Researcher: The site on this DUF357 domain-containing protein sets a tryptophan and a tyrosine among several glutamates, so a binder has to cover aromatic rings while accommodating the charges beside them. Our binder is an antibody Fv.

The target is: MAELKAVRDLIRAKYGGMKVLDSTLVREFLERGFEQKLLELYEEFTRGVCSLGYLAEQLGITTWEAYELLEKKGLRTSNL

The starting design is: VH: EVQLVESGGGLVQPGGSLRLSCAASEFSVTDYYMSWVRQAPGKGLEWVSVILRYGTTLYADSVKGRFTISRDSSKNTLYLQMNSLRAEDTAVYYCARINEHNAFAYWGQGTLVTVSS VL: DIQMTQPPSPLFASVGDRVTITCRASQSVKDHLAWYQQKPGKAPKLLIYKASSLQSGVPSRFSGSGSETEFTLTISSLQPDDFATYYCQQVKGEPPTFGQGTKVEIK

Computed backbone of the complex, before any changes:
């Protein structure tokens, strides 16, 4: 529940008003797909393979939005 | 109307400390990214610090380890604790509320900090 | 850090002129670009966010265009109230960085 709230809030801010997202099913696929991509990138980030800035770029969000997403999910924001 | 009012500026010696306040009205400081931006006399704008909605704080390299951004939700106030002040920290300090597109949409009037021996 | 470059100040113009101010980023910032107006002794005022979206309350003679690394603020017909300094800012990366400003002065 709280785990997906951060992703859901961000998607609403970025893509709110798109008619394709009127479908509950399509919205759920986007939210879960975004979260899966986030967690894949996060695993690379924790291994030091990528920066947080790269993670943000690959998700199409700002670096500050990436910091907030990881913090809201209880994940580290530093790989040093 | 959304309002941000800075206070706490003044004259301080190098190595000294000062705490700036930014009182907010018509919104909660925990609902938005809140930031400090400074402007040295006759110079451009320089981002200083931000506090994100869930408490992450970030700082410009020039102030890391010396400045601390914080907030008090019960007073609806943003703070900037400035320690180990240097002459190059002399500036007007603005607080700003950041919108959902990361633009600095609302600004206070600024408070002047002068660091001089 | 992403460097933001604006043309040298001042830019001289007359009331009624079409004024364009450019801003170049050292790397792509997509559309994460804002424009601010600042008058002496006053706080900056947001004009444009997301490269081309007009902030509420800003006159429609202001517009923004561009993406990635090249951005333009346009004032379609300069008014006396528009003599000021204009800053671009990227908000994609950390730290968010401002251009050095372009001062529009009366010719």
């Amino acid at each position: 529940m709280a785990e997906l709230k951060a992703v859901r809030d961000l998607i609403r801010a970025k893509y709110g008003g798109m008619k394709v997202l009127d479908s509950t099913l399509v919205r759920e696929f986007l939210e879960r797909g975004f979260e899966q991509k986030l967690l894949e990138l996060y695993e690379e980030f924790t291994r030091g393979v990528c920066s947080l800035g790269y993670l943000a770029e690959q998700l199409g969000i700002t670096t500050w939005e990436a910091y907030e997403l990881l913090e809201k999910k209880g994940l580290r924001t530093s790989n040093l | 109307e959304v309002q941000l009012v800075e206070s706490g500026g003044g004259l301080v010696q190098p190595g000294g400390s000062l705490r700036l306040s930014c009182a907010a009205s018509e919104f909660s400081v925990t609902d938005y990214y809140m930031s400090w931006v400074r402007q040295a006399p006759g110079k451009g704008l320089e981002w200083v610090s931000v506090i994100l909605r869930y408490g992450t704080t970030l700082y410009a390299d020039s102030v890391k380890g010396r400045f601390t951004i914080s907030r008090d939700s019960s007073k609806n106030t943003l703070y900037l604790q400035m320690n180990s002040l240097r002459a190059e920290d002399t500036a007007v300090y603005y607080c700003a509320r950041i919108n959902e597109h990361n633009a600095f949409a609302y600004w206070g009037q600024g408070t002047l900090v002068t660091v001089s021996s | 850090d992403i460097q933001m470059t604006q043309p040298p100040s001042p830019l001289f113009a007359s009331v009624g002129d079409r004024v364009t101010i450019t801003c170049r980023a050292s790397q792509s910032v997509k559309d994460h670009l804002a424009w601010y107006q600042q008058k002496p002794g006053k706080a900056p005022k947001l004009l444009i966010y997301k490269a081309s979206s007009l902030q509420s309350g800003v006159p429609s003679r202001f517009s923004g265009s561009g993406s990635e690394t090249e951005f333009t603020l346009t004032i379609s017909s300069l008014q006396p109230d528009d003599f000021a300094t204009y800053y671009c800012q990227q908000v994609k990366g950390e730290p968010p960085t401002f251009g050095q400003g372009t001062k529009v002065e009366i010719k």

Modeller: H: and L: mark the antibody's heavy and light chains, each numbered sequentially, and target residues have no prefix. All structures, and all judgments of whether a change helps binding, are computed rather than measured.

Researcher: The first mutant is H:L52V, in CDR-H2, where the leucine rests against W64 and E68. With valine there, would the antibody hold the target more firmly?

Modeller: No, it is predicted to hold far less firmly, so the starting design remains the current lead. The mutant has no reliable modelled placement, so contacts cannot explain the loss. Valine is shorter and branches closer to the backbone, and it may fail to reach W64.

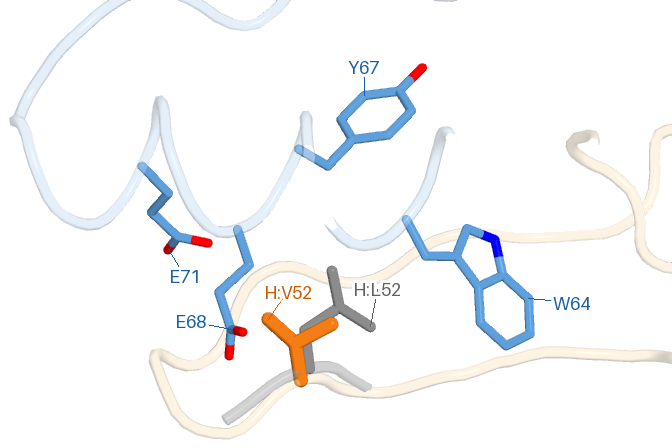
H:L52V is overlaid on the earlier pose near W64, Y67, E68 and E71, with the old side chain gray, the new one orange and target residues blue. In every panel, a dashed line is a polar contact in that particular model; a bond that most other predictions lack is treated as absent in the text.

Researcher: In the same loop, H:Y54 lies against E68, E71 and K72 and hydrogen-bonds to K72. If we introduce H:Y54V, should we expect an improvement?

Modeller: No, expect no meaningful change, and the tyrosine stays. Valine still touches E68 and K72, while H:N102 gains contact with E65 and H:R53 comes near the like charge of K72. A smaller nonpolar group seems sufficient here, even without the hydrogen bond.

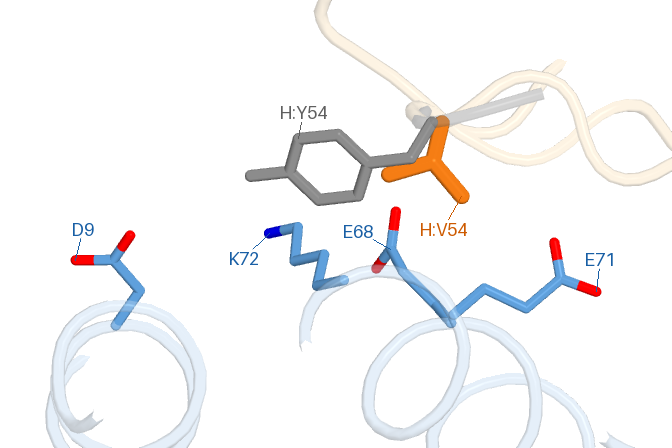
H:Y54V is shown with target residues E68, E71 and K72.

Researcher: L:H32, in CDR-L1, sits against T62. Is L:H32F expected to increase affinity?

Modeller: Yes, an increase is expected, and this mutant becomes the current lead. Phenylalanine touches I61 as well as T62, and L:K92 gains contact with E57. A nonpolar ring probably suits the isoleucine in this target loop better than the polar histidine does.

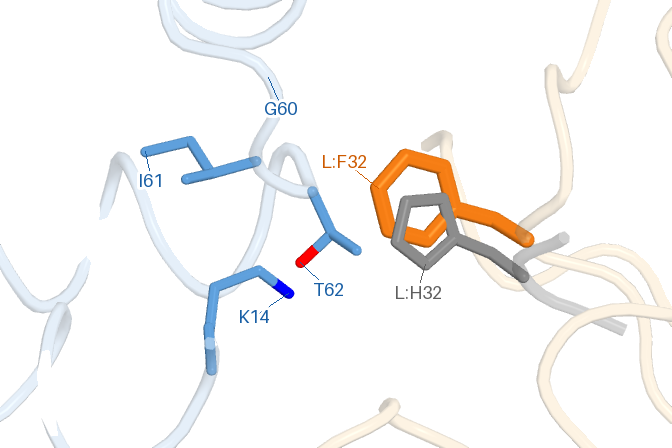
L:H32F is shown with target residues K14, G60, I61 and T62.

Researcher: H:R53, in CDR-H2, lies against E68, forming a salt bridge and a backbone hydrogen bond with it. What does H:R53T do to affinity?

Modeller: Nothing meaningful; predicted affinity holds steady, and arginine is retained. Threonine keeps the backbone bond and replaces the salt bridge with a hydrogen bond. H:Y54 gains a backbone bond to E68 but loses its bond to K72, and H:T56 loses its backbone bond to E71. These exchanges may roughly cancel.

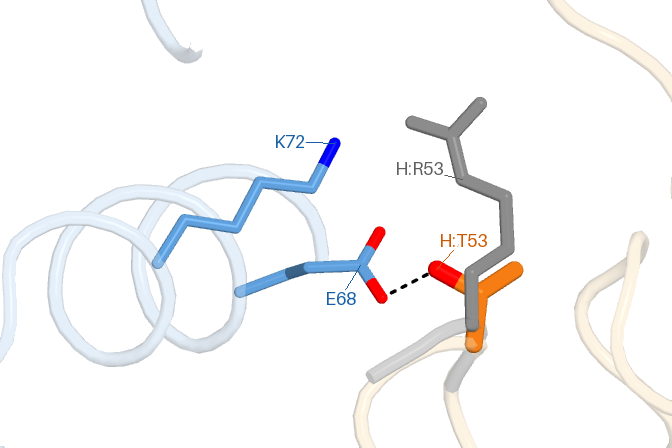
H:R53T is shown with target residues E68 and K72.

Researcher: H:Y33, in CDR-H1, contacts W64 and E68 and hydrogen-bonds to E68. Would H:Y33W give a firmer hold?

Modeller: Yes, a firmer hold is predicted, and the change joins L:H32F in the current lead. Tryptophan preserves those interactions and also reaches E65. H:N102 gains a hydrogen bond to E65, and H:T56 settles against Y67. Lost are the contacts of H:L52 with W64 and L:K92 with E57, and the bond from H:Y54 to K72. The likely advantage is a broader ring that can still donate a hydrogen bond to glutamate.

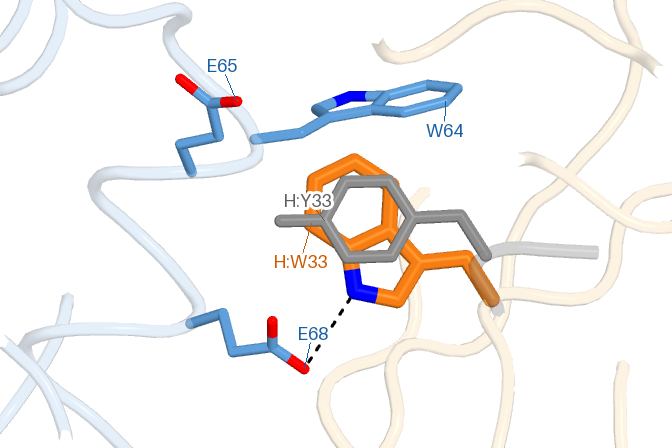
H:Y33W is shown with target residues W64, E65 and E68.

Researcher: L:P95, in CDR-L3, makes no lasting contact with the target. Should we expect L:P95S to improve the binder?

Modeller: Yes, improvement is expected, and the current lead takes on this change too. Serine makes no lasting contact either, but its neighbour L:E94 trades packing against T63 and W64 for a backbone hydrogen bond to W64 and a hydrogen bond to Y67. H:L52 regains W64, while H:N102 loses its packing against E65. Removing proline's backbone constraint may let the loop sit more favorably.

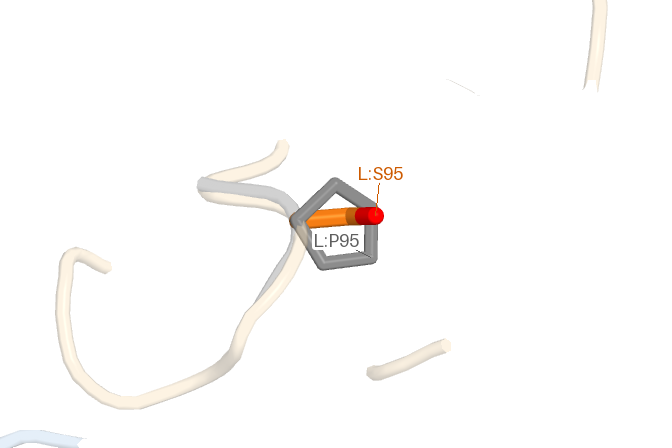
L:P95S is shown with no target residue close enough to be drawn.

Researcher: H:N102, in CDR-H3, touches T62 and hydrogen-bonds to both T62 and E65. Is H:N102Y expected to raise affinity?

Modeller: No, a decrease is expected, so asparagine stays. Tyrosine lies against both residues but bonds only to E65. The compact amide seems better shaped to serve two polar partners at once.

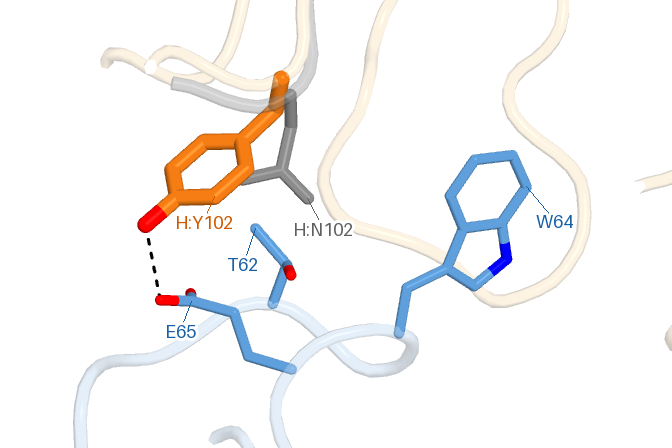
H:N102Y is shown with target residues T62, W64 and E65.

Researcher: H:T56, in CDR-H2, rests on Y67 and hydrogen-bonds to E71. How does H:T56I affect affinity?

Modeller: Predicted affinity is about the same, and the change is not carried forward. Isoleucine touches Y67 and E71 without the hydrogen bond, and H:Y54 loses contact with E71. The added nonpolar surface may make up for the missing hydroxyl.

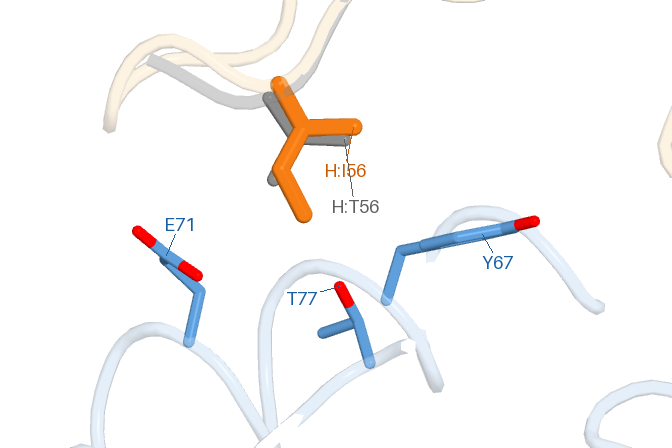
H:T56I is shown with target residues Y67, E71 and T77.

Researcher: H:L52V comes up again, now in the current lead, where leucine contacts W64 and E68. Would it tighten the hold in this setting?

Modeller: No, the predicted hold is far weaker, and leucine stays. Valine touches E68 but misses W64, and H:R53 loses its backbone bond to E68. New contacts of H:N102 with E65 and L:F32 with G60 apparently do not compensate. This supports the idea that leucine's reach and shape help seat the loop.

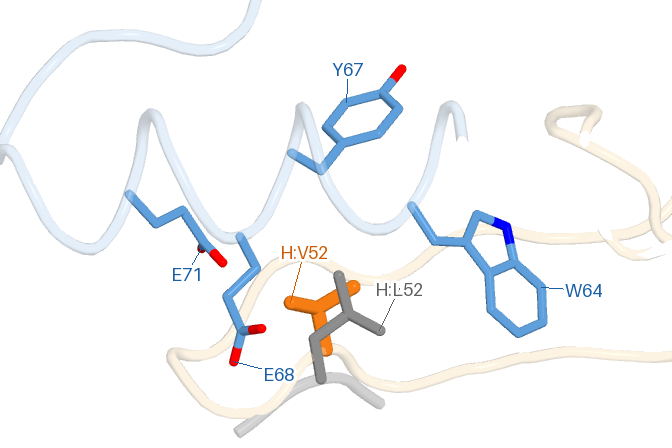
H:L52V is shown with target residues W64, Y67, E68 and E71.

Researcher: H:V50, also in CDR-H2, touches W64. If we introduce H:V50F, should the binder improve?

Modeller: No, expect a large decline, so valine is kept. Phenylalanine still touches W64, but H:L52 and the framework residue H:W47 no longer do, and H:R53 loses its backbone bond to E68. The ring probably crowds a pocket that is already well filled.

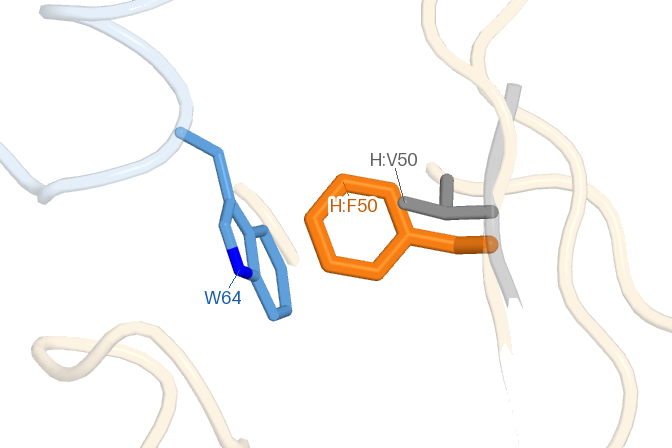
H:V50F is shown with target residue W64.

Researcher: Back at H:N102, with its hydrogen bonds to T62 and E65, is H:N102L expected to increase affinity?

Modeller: No, a decrease is expected, and the current lead stands. Leucine touches both partners but bonds to neither. E68 also loses its contact with H:L52 and its backbone bond with H:R53. Both leucine and tyrosine give up the bond to T62, which suggests that packing alone cannot replace it.

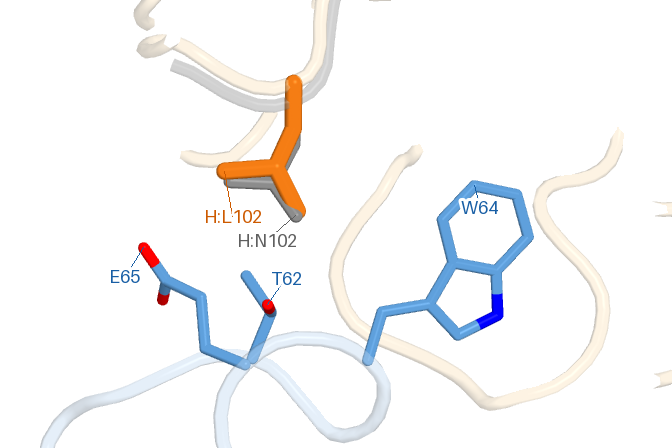
H:N102L is shown with target residues T62, W64 and E65.

Researcher: H:Y54 now lies along E68, E71 and K72 without a hydrogen bond. What does H:Y54N do to affinity?

Modeller: It sharply lowers predicted affinity and is not kept. Asparagine touches only E71, and H:T56 loses Y67. Since valine is tolerated in the starting design, small size alone is an unlikely cause. The position probably needs nonpolar surface against the carbon stretches of E68 and K72.

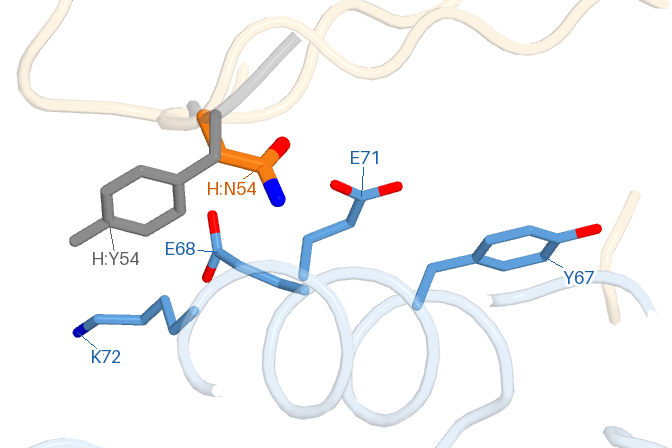
H:Y54N is shown with target residues Y67, E68, E71 and K72.

Researcher: L:G93, in CDR-L3, only grazes T63 and W64. Would the antibody hold on more firmly with L:G93D?

Modeller: No, the modelled hold is about as firm as before, and glycine remains. Aspartate makes the same marginal contacts, so its charge probably lies too far out to matter.

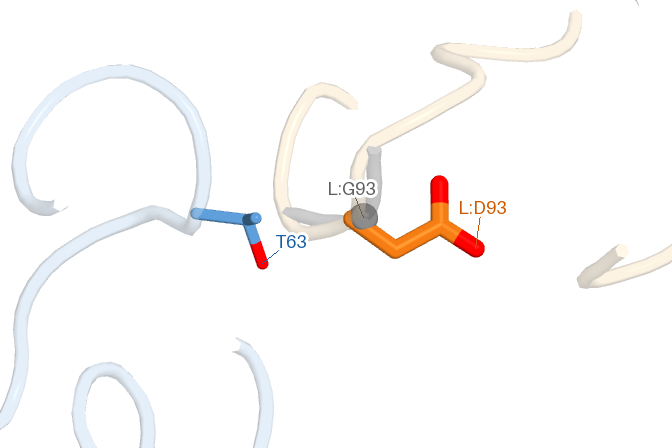
L:G93D is shown with target residue T63.

Researcher: H:L52E puts a glutamate in place of the leucine that meets W64 and E68. Should we expect an improvement?

Modeller: No, expect a steep decline, which leaves the current lead as it is. No dependable bound arrangement emerges, so there are no contacts to interpret. Plausibly, a carboxylate is costly to bury beside W64 and is repelled by E68.

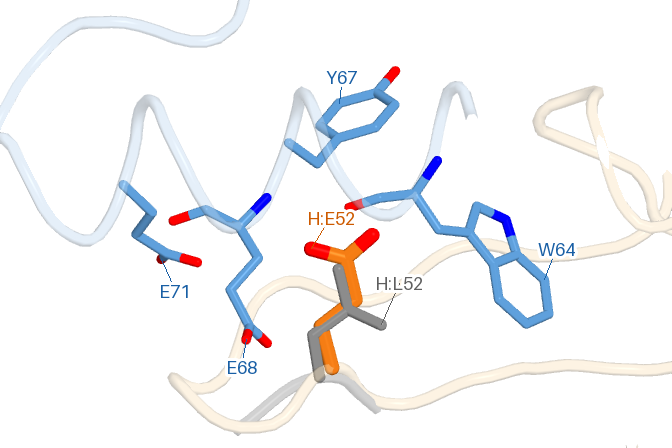
H:L52E is overlaid on the earlier pose near target residues W64, Y67, E68 and E71.

Researcher: Is L:G93A, at the glycine that skims T63 and W64, expected to increase affinity?

Modeller: No, affinity is expected to stay about level, and alanine is not adopted. It too only brushes those residues. As with aspartate, there seems to be room for a small side chain but little for it to engage.

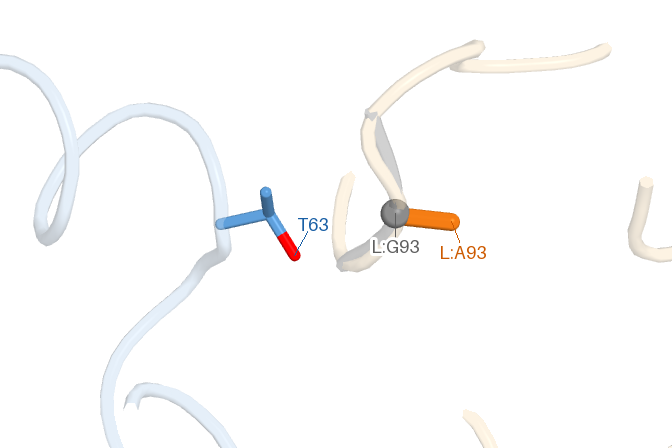
L:G93A is shown with target residue T63.

Researcher: L:P96, further along CDR-L3, sits against W64. What does L:P96W do to affinity?

Modeller: It lowers predicted affinity, so proline stays. The new tryptophan touches W64, but H:F104 loses its own contact there, and H:N102 loses both its packing and its hydrogen bond with T62. The extra bulk probably displaces CDR-H3.

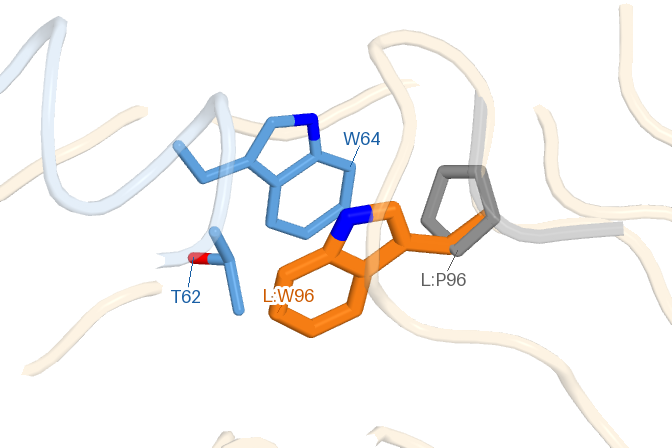
L:P96W is shown with target residues T62 and W64.

Researcher: L:K30, in CDR-L1, has just a glancing contact with G60. Would L:K30L strengthen the hold?

Modeller: No, the predicted hold is much the same, and lysine is retained. Leucine has no persistent contact with the target, which suggests that this peripheral position contributes little with either residue.

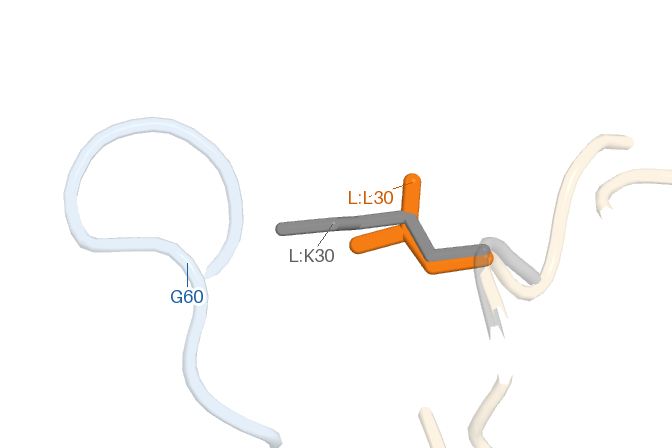
L:K30L is shown with target residue G60.

Researcher: Which design is best overall?

Modeller: The one carrying H:Y33W/L:H32F/L:P95S. It is predicted to bind far better than the starting design, though confidence in its modelled interface is only moderate.

Its sequence is: VH: EVQLVESGGGLVQPGGSLRLSCAASEFSVTDYWMSWVRQAPGKGLEWVSVILRYGTTLYADSVKGRFTISRDSSKNTLYLQMNSLRAEDTAVYYCARINEHNAFAYWGQGTLVTVSS VL: DIQMTQPPSPLFASVGDRVTITCRASQSVKDFLAWYQQKPGKAPKLLIYKASSLQSGVPSRFSGSGSETEFTLTISSLQPDDFATYYCQQVKGESPTFGQGTKVEIK

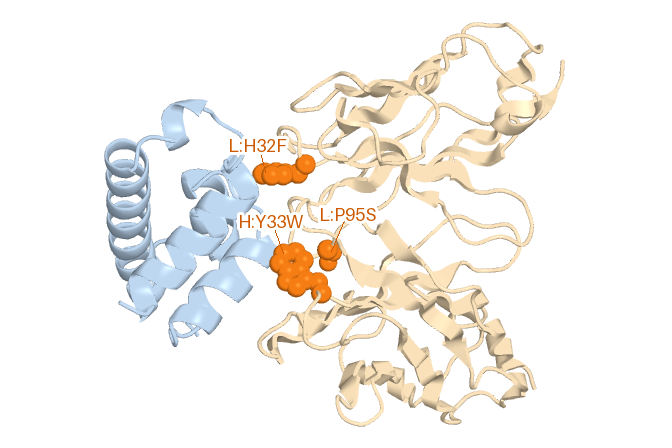
The whole final complex is shown with the target pale blue, the binder pale orange and the side chains that differ from the start as orange spheres.

Researcher: What does this target want from a binder?

Modeller: The predictions favor a closely fitted nonpolar pocket around W64, lined by H:W33, H:W47, H:V50, H:L52, H:L58, H:I98, H:F104 and L:P96. Tryptophan suits H:33, where it also spans E65 and bonds to E68, while H:52 does best with leucine among the residues tried. Around the pocket, they favor a nonpolar ring at L:32 against I61 and T62, nonpolar surface at H:54 against E68 and K72, and a compact amide at H:102 bonding to T62 and E65. Serine is preferred to proline at L:95, apparently through its effect on the loop.

There is some latitude at H:53, H:56, L:30 and L:93, although the changes tried there bring no predicted gain. The things to avoid are shortening or charging H:52, putting large rings at H:50 or L:96, placing a short polar residue at H:54, and trading the paired hydrogen bonds of H:N102 for bulk.